Biochemist: The target is a fibroblast growth factor from Cyclopterus lumpus: LRRDRLRLAEVVSRPRATGGPLGRTGGAQGRHVRSYNHLQGDMRRRKLFSFQKFFLRIDKNGKVNGTKSKDDPLSILEITSVDVGVVAIKGLNSNHYLAISRRGELYGAREFGVDCTLKERIEENGYNTYASAEWRNKKRQMFVGLNVHGKPLRGKKTRRKNTATHFLPIMA

The starting design is a 72-residue minibinder: SEIERYFALAENPEDGRSPAYYRDEARQAFLEQTLNPSRSEAERFASLEEIIRRAEAGSPLAQNMIEILLSF

Backbone model:
Amino acid sequence: LRRDRLRLAEVVSRPRATGGPLGRTGGAQGRHVRSYNHLQGDMRRRKLFSFQKFFLRIDKNGKVNGTKSKDDPLSILEITSVDVGVVAIKGLNSNHYLAISRRGELYGAREFGVDCTLKERIEENGYNTYASAEWRNKKRQMFVGLNVHGKPLRGKKTRRKNTATHFLPIMA
Amino acid sequence: SEIERYFALAENPEDGRSPAYYRDEARQAFLEQTLNPSRSEAERFASLEEIIRRAEAGSPLAQNMIEILLSF
Repeated sequence: LRRDRLRLAEVVSRPRATGGPLGRTGGAQGRHVRSYNHLQGDMRRRKLFSFQKFFLRIDKNGKVNGTKSKDDPLSILEITSVDVGVVAIKGLNSNHYLAISRRGELYGAREFGVDCTLKERIEENGYNTYASAEWRNKKRQMFVGLNVHGKPLRGKKTRRKNTATHFLPIMA
Repeated sequence: SEIERYFALAENPEDGRSPAYYRDEARQAFLEQTLNPSRSEAERFASLEEIIRRAEAGSPLAQNMIEILLSF
């Protein structure tokens, strides 16, 4: 950690535009947003940064994978609460929902449906997991996951404690 | 502080929102406080020093913040 101080100082001192995500006043105002609709307080625009350092992306053909690019517009996601602890995640630029099928396939769905409901939970390491709210493999939950190459894991191969299923939401 | 309040809400939510929701809000508030160009450089570095202190004290949230900052 102390070995990283020069790198961290460079990141903090780097010039940034005031209108970007990190300079947007809306981010600071979102702490106590009271609006005409309770749903506004539960909507978050984020990238999902995996433990393996990929940003989760959903393309316009419904393919889900990971990218190392910090600027890929297909990694910009809208996370909306649909119940306490249950979210829908939509690729803002692809207009597809992150989905897990009954058989455990990770894909982008053109329309919202039960495949798109995901339980969002904090794990012990501070990362989040996203599990199908509707589908299980027998009695085990199936999770959103990317392997070490940024390719989707099949839900039957996913586990809560496997860091391939761990993501940090960060501002987009 | 505002970021301390979000840490507390992430540990003990008050309004039916999930702990994950508040932890996410805390991360965003931290990043804004540390990186927002409308804040002075002194304020941004003070925020960085505080998160380093918390990370060295074992805070998983602060350690995650360091991981995020190093990804920039």

Where do they meet?

Structural biologist: All structures and changes in binding here are computed, not measured. Binder helix 2 lies against target strands carrying R44, R46 and P169 to M171. Helix 3 meets the target helix bearing L8 and V12, and helix 4 reaches from there to target N125 and Y127.

Biochemist: Is the E25D, E49Q, N64T, L70N mutant a weaker or stronger partner?

Structural biologist: Far weaker, the prediction says, with no reliable placement on the target. Originally, binder E25 and E49 form salt bridges with target R46 and R5, binder N64 hydrogen-bonds to the target's N125 backbone, and binder L70 touches target D4, R7 and L8. Any of these could matter.

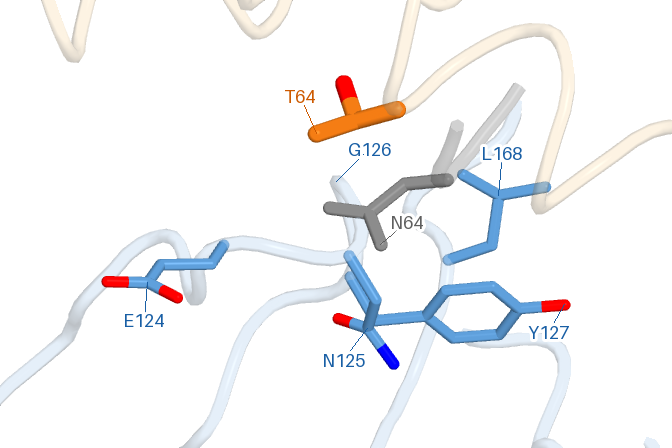
N64T near target N125, Y127 and L168, with the old side chain gray, the new one orange and target residues blue. In every panel, a dashed line is a polar contact in that particular model; the text counts only contacts that most of the models share.

Biochemist: Your verdict on R5V with F72Y: help, hindrance or neither?

Structural biologist: Neither, as modelled, so we keep the starting design. Binder position 5 has no lasting contact either way. Tyrosine preserves phenylalanine's packing against target V11 and L22 and adds a backbone hydrogen bond with target R7, without evident benefit.

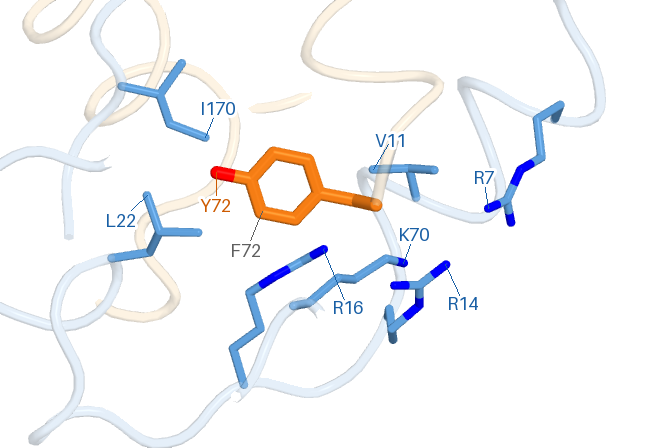
F72Y near target R7, V11, L22 and K70.

Biochemist: Label E25Q, S38A, I68V and F72L together as gain, loss or neutral.

Structural biologist: A predicted gain, and this becomes the working design. Binder Q25 trades the salt bridge with target R46 for a hydrogen bond, and A38 gives up a glancing contact. Binder V68 keeps target I170 while exchanging L168 for F49. Binder L72 keeps target V11 and K70, leaves L22 and adds a backbone hydrogen bond with R14. The smaller hydrophobic residues may fit better, but no substitution can be credited alone.

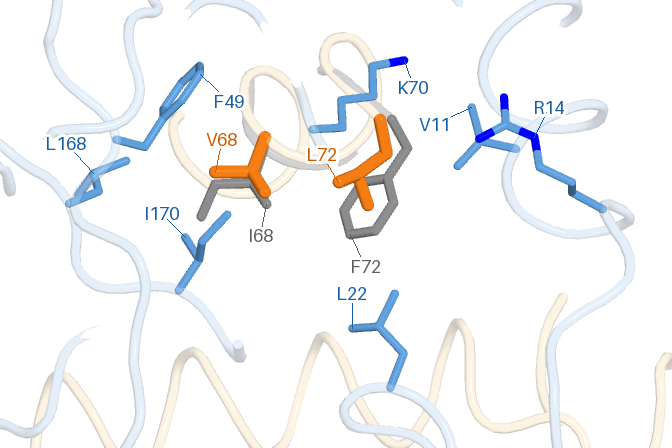
F72L and I68V near target V11, R14, F49 and I170.

Biochemist: How does binding shift, if at all, with N64Q?

Structural biologist: Sharply downward in the prediction, leaving no dependable pose. The asparagine bonds to the target's N125 backbone while resting against Y127 and L168. Glutamine carries the same amide one carbon farther out, which suggests that reach matters.

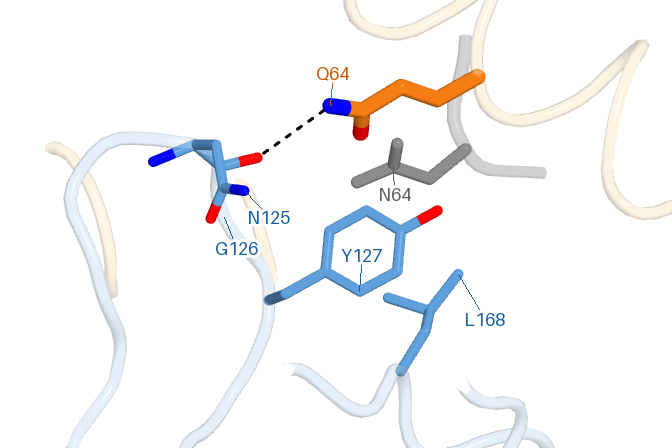
N64Q near target N125, G126, Y127 and L168.

Biochemist: Does L69Y with L72H compromise recognition?

Structural biologist: Yes, predicted recognition suffers badly, and the binder's position becomes uncertain. Binder L69 and L72 pack against target L8 and V11, respectively. More polar rings may suit that hydrophobic surface poorly.

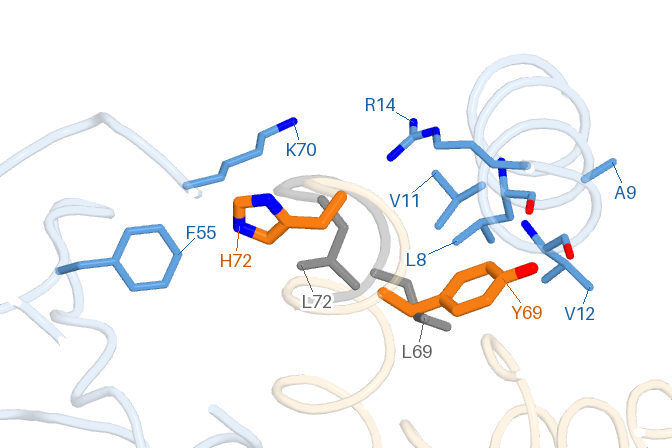
L72H and L69Y, laid onto the working design's pose, near target L8, V11 and R14.

Biochemist: Does binding survive D24W, L35W, I52V and V68L intact?

Structural biologist: No, it is predicted to weaken greatly, with no convincing complex. D24W removes the carboxylate that pairs with target R44 and R46, and L35W puts bulk where leucine meets target V11, V12, R16 and L22. The others alter side chains facing target R5 and L8, and F49 and I170. Lost charge and crowding are both plausible causes.

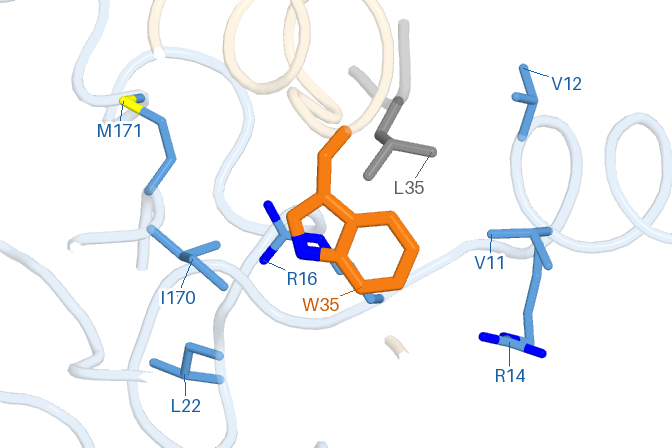
L35W near target V11, V12, R16 and L22.

Biochemist: Is the N64H mutant a weaker or stronger partner?

Structural biologist: Much weaker, as computed, and it cannot be placed with confidence. Histidine can donate a hydrogen bond, but its ring probably cannot reproduce asparagine's geometry at the target's N125 backbone.

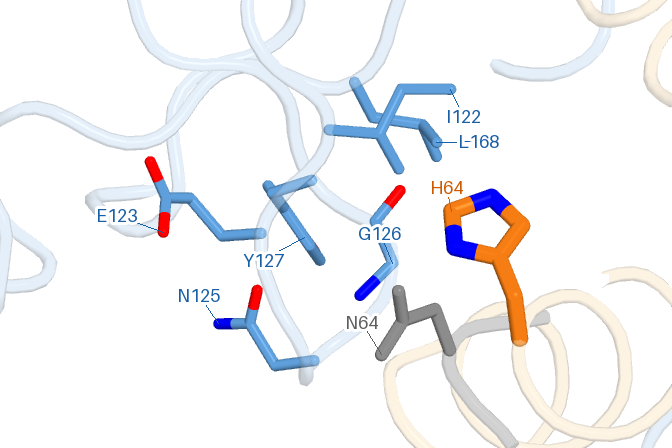
N64H near target N125, Y127 and L168.

Biochemist: Is L48V a help, a hindrance or neither?

Structural biologist: A large predicted hindrance, with no trustworthy pose. Binder L48 rests on target L8 and V12. Valine is shorter and less favorable in a helix, so it may underfill that space or unsettle helix 3.

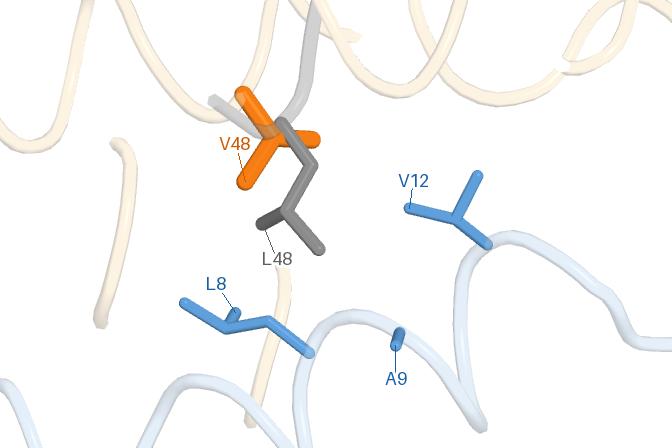
L48V near target L8, A9 and V12.

Biochemist: Would you call G16I a gain, a loss or neutral?

Structural biologist: A loss, by prediction. The binder's loop glycine only grazes target V84, whereas isoleucine packs against S81 and V84. Other contacts shift both ways, with binder L35 losing target R16 and binder V68 losing target F49. The loop may need glycine's flexibility more than extra packing.

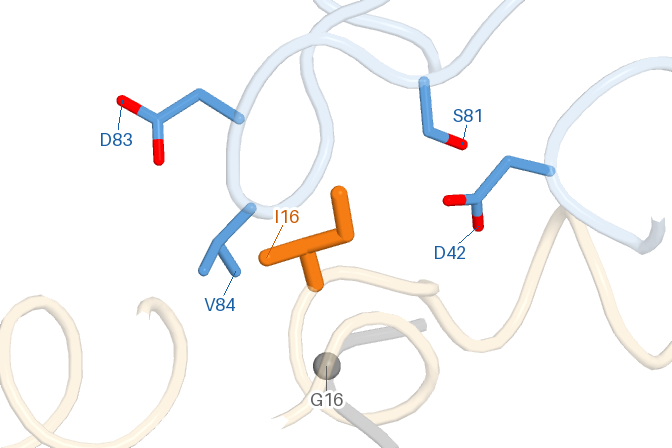
G16I near target S81 and V84.

Biochemist: Which way does binding move, if at all, with P37T?

Structural biologist: Downward, as modelled. Proline touches target R16 and G23, while threonine retains only R16. Proline's rigidity may also help shape this binder loop.

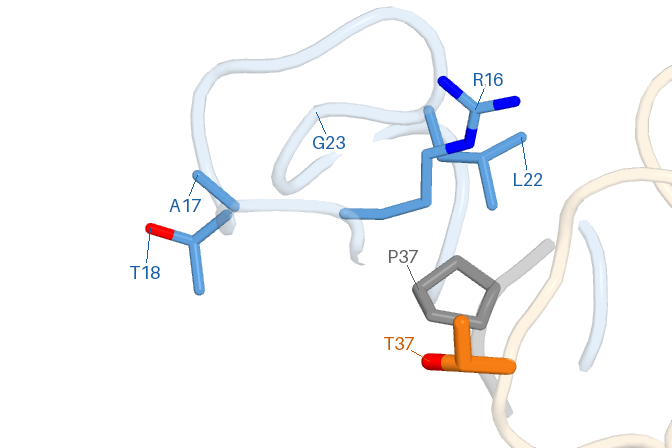
P37T near target R16, T18 and G23.

Biochemist: Do R17M, R44P, N64Q and L69V compromise recognition?

Structural biologist: Yes, severely in the prediction, which finds no settled arrangement. Beforehand, binder R17 touches target D42, binder R44 bonds to the target's V12 backbone, and binder L69 meets target L8. Proline could disrupt helix 3, but N64Q is already damaging alone, so the others cannot be judged.

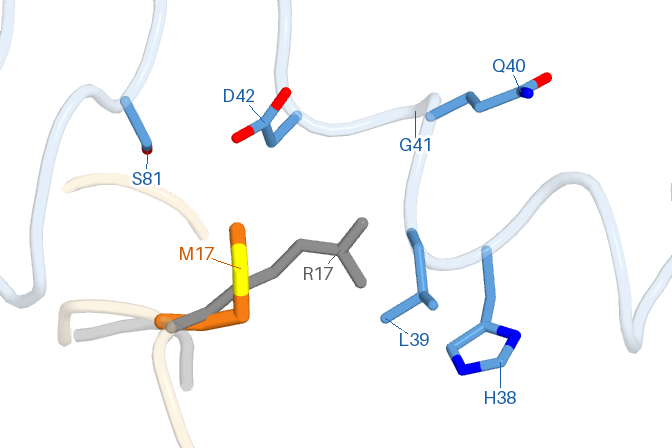
R17M, laid onto the working design's pose, near target G41 and D42.

Biochemist: Does binding come through D24Y, R27H, Q28E and N36T intact?

Structural biologist: No, computed binding falls steeply, and the new contacts are uncertain. D24Y removes the charge facing target R44 and R46. Q28E removes a hydrogen-bond donor from the side chain that engages the target backbone at P169 and M171. Either could hurt, as could disturbing binder R27 against target L168 or binder N36 against target G23.

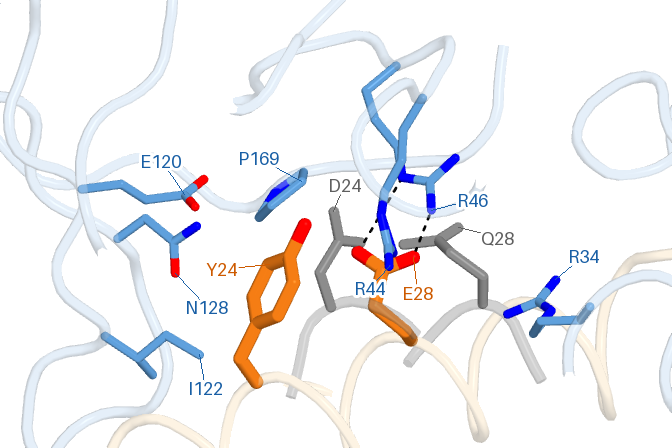
Q28E and D24Y near target R44, R46 and P169.

Biochemist: Does Q28N with Q33R make a weaker or stronger partner?

Structural biologist: Stronger, it appears from the prediction, and both join the working design. Binder N28 keeps glutamine's bonds to the target's P169 and M171 backbone, while position 33 has no stable contact before or after. Binder R27 gains a bond to the target's P169 backbone and binder E32 reaches target M171, though binder L35 and S71 lose contacts. The shorter amide may seat helix 2 better, but its effect is not isolated.

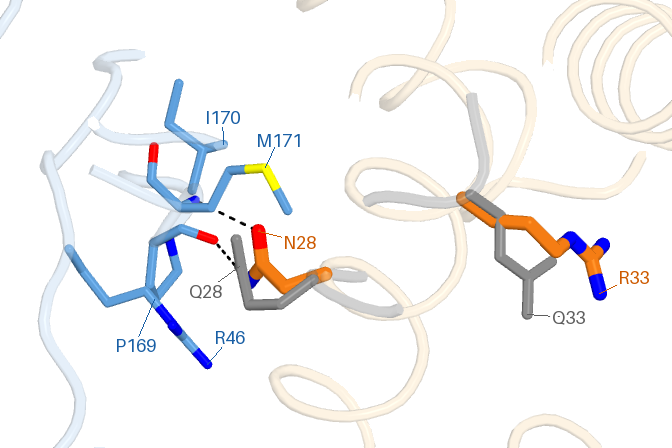
Q28N and Q33R with target R46, P169, I170 and M171.

Biochemist: Your verdict on L61D: help, hindrance or neither?

Structural biologist: A predicted help, and it is carried forward. Neither side chain steadily touches the target, and binder N64 loses its packing against target L168, so the contacts do not explain the gain.

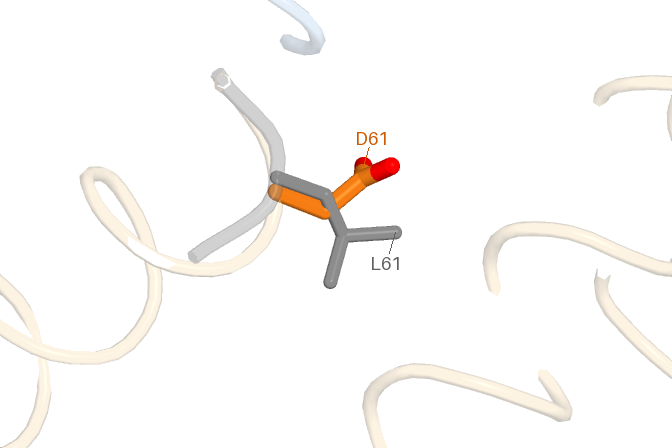
L61D, with no target residue close enough to draw.

Biochemist: Label the A20V, L48T, P60N, N64Q mutant as gain, loss or neutral.

Structural biologist: A large computed loss. Binder V20 adds target R121 to E120 and I122, and binder N60 brushes target E124 instead of N125. Binder T48 keeps target L8 but loses V12. Binder Q64 does retain the bond to target N125 here, but binder R27 swaps the target's P169 backbone for G126, and binder E67 loses a salt bridge with target K53. The earlier single substitutions make positions 48 and 64 the likeliest causes.

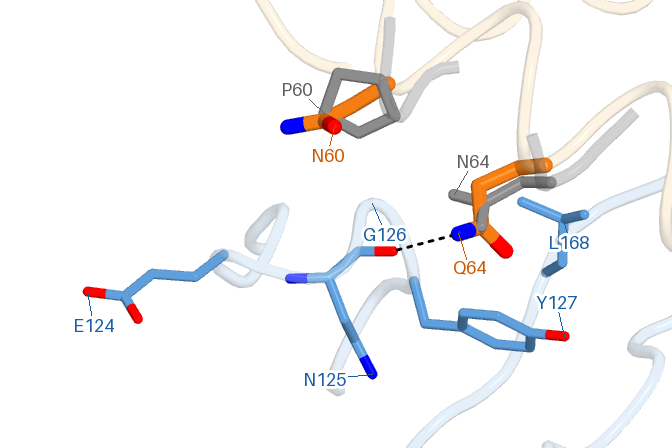
N64Q and P60N near target E124, N125 and Y127.

Biochemist: How does binding shift, if at all, with E11K?

Structural biologist: Predicted binding hardly shifts, and the working design keeps E11. This helix 1 position has no persistent target contact with either charge, which probably explains the tolerance.

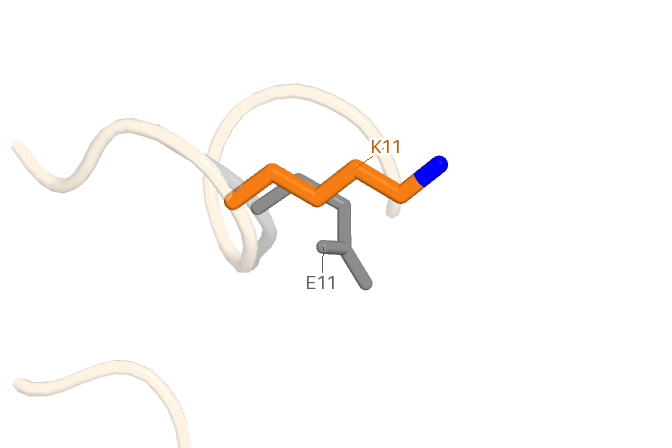
E11K, with no target residue close enough to draw.

Biochemist: Which design is best overall?

Structural biologist: The one carrying E25Q, Q28N, Q33R, S38A, L61D, I68V and F72L. It is predicted to be far better than the start, with a confidently modelled interface.

Its sequence is: SEIERYFALAENPEDGRSPAYYRDQARNAFLERTLNPARSEAERFASLEEIIRRAEAGSPDAQNMIEVLLSL

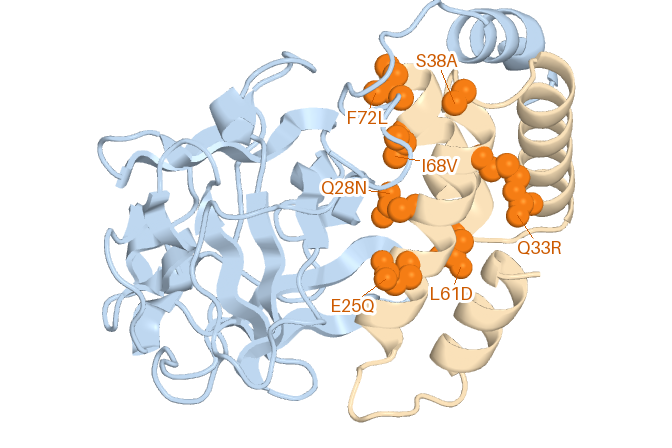
The whole final complex, with the target pale blue, the binder pale orange and side chains that differ from the start as orange spheres.

Biochemist: What does this target want from a binder?

Structural biologist: The predictions most clearly favor asparagine at binder position 64, against the target's N125 backbone, and leucine at 48, against target L8 and V12. They also favor keeping G16 and P37 in the binder's loops.

With less direct evidence, they favor binder D24 facing target R44 and R46, and a neutral amide at binder position 28 for the target's P169 and M171 backbone. Aliphatic side chains complete the interface: binder I52, I66, L69 and L70 around target L8, binder V68 against target F49 and I170, and binder L72 against target L22.

They argue against a longer or ring-shaped side chain at 64, a shorter one at 48 and, more tentatively, new aromatic bulk at binder positions 24, 35 and 69. Even conservative substitutions can be costly here, so length and shape seem to matter as much as chemical class.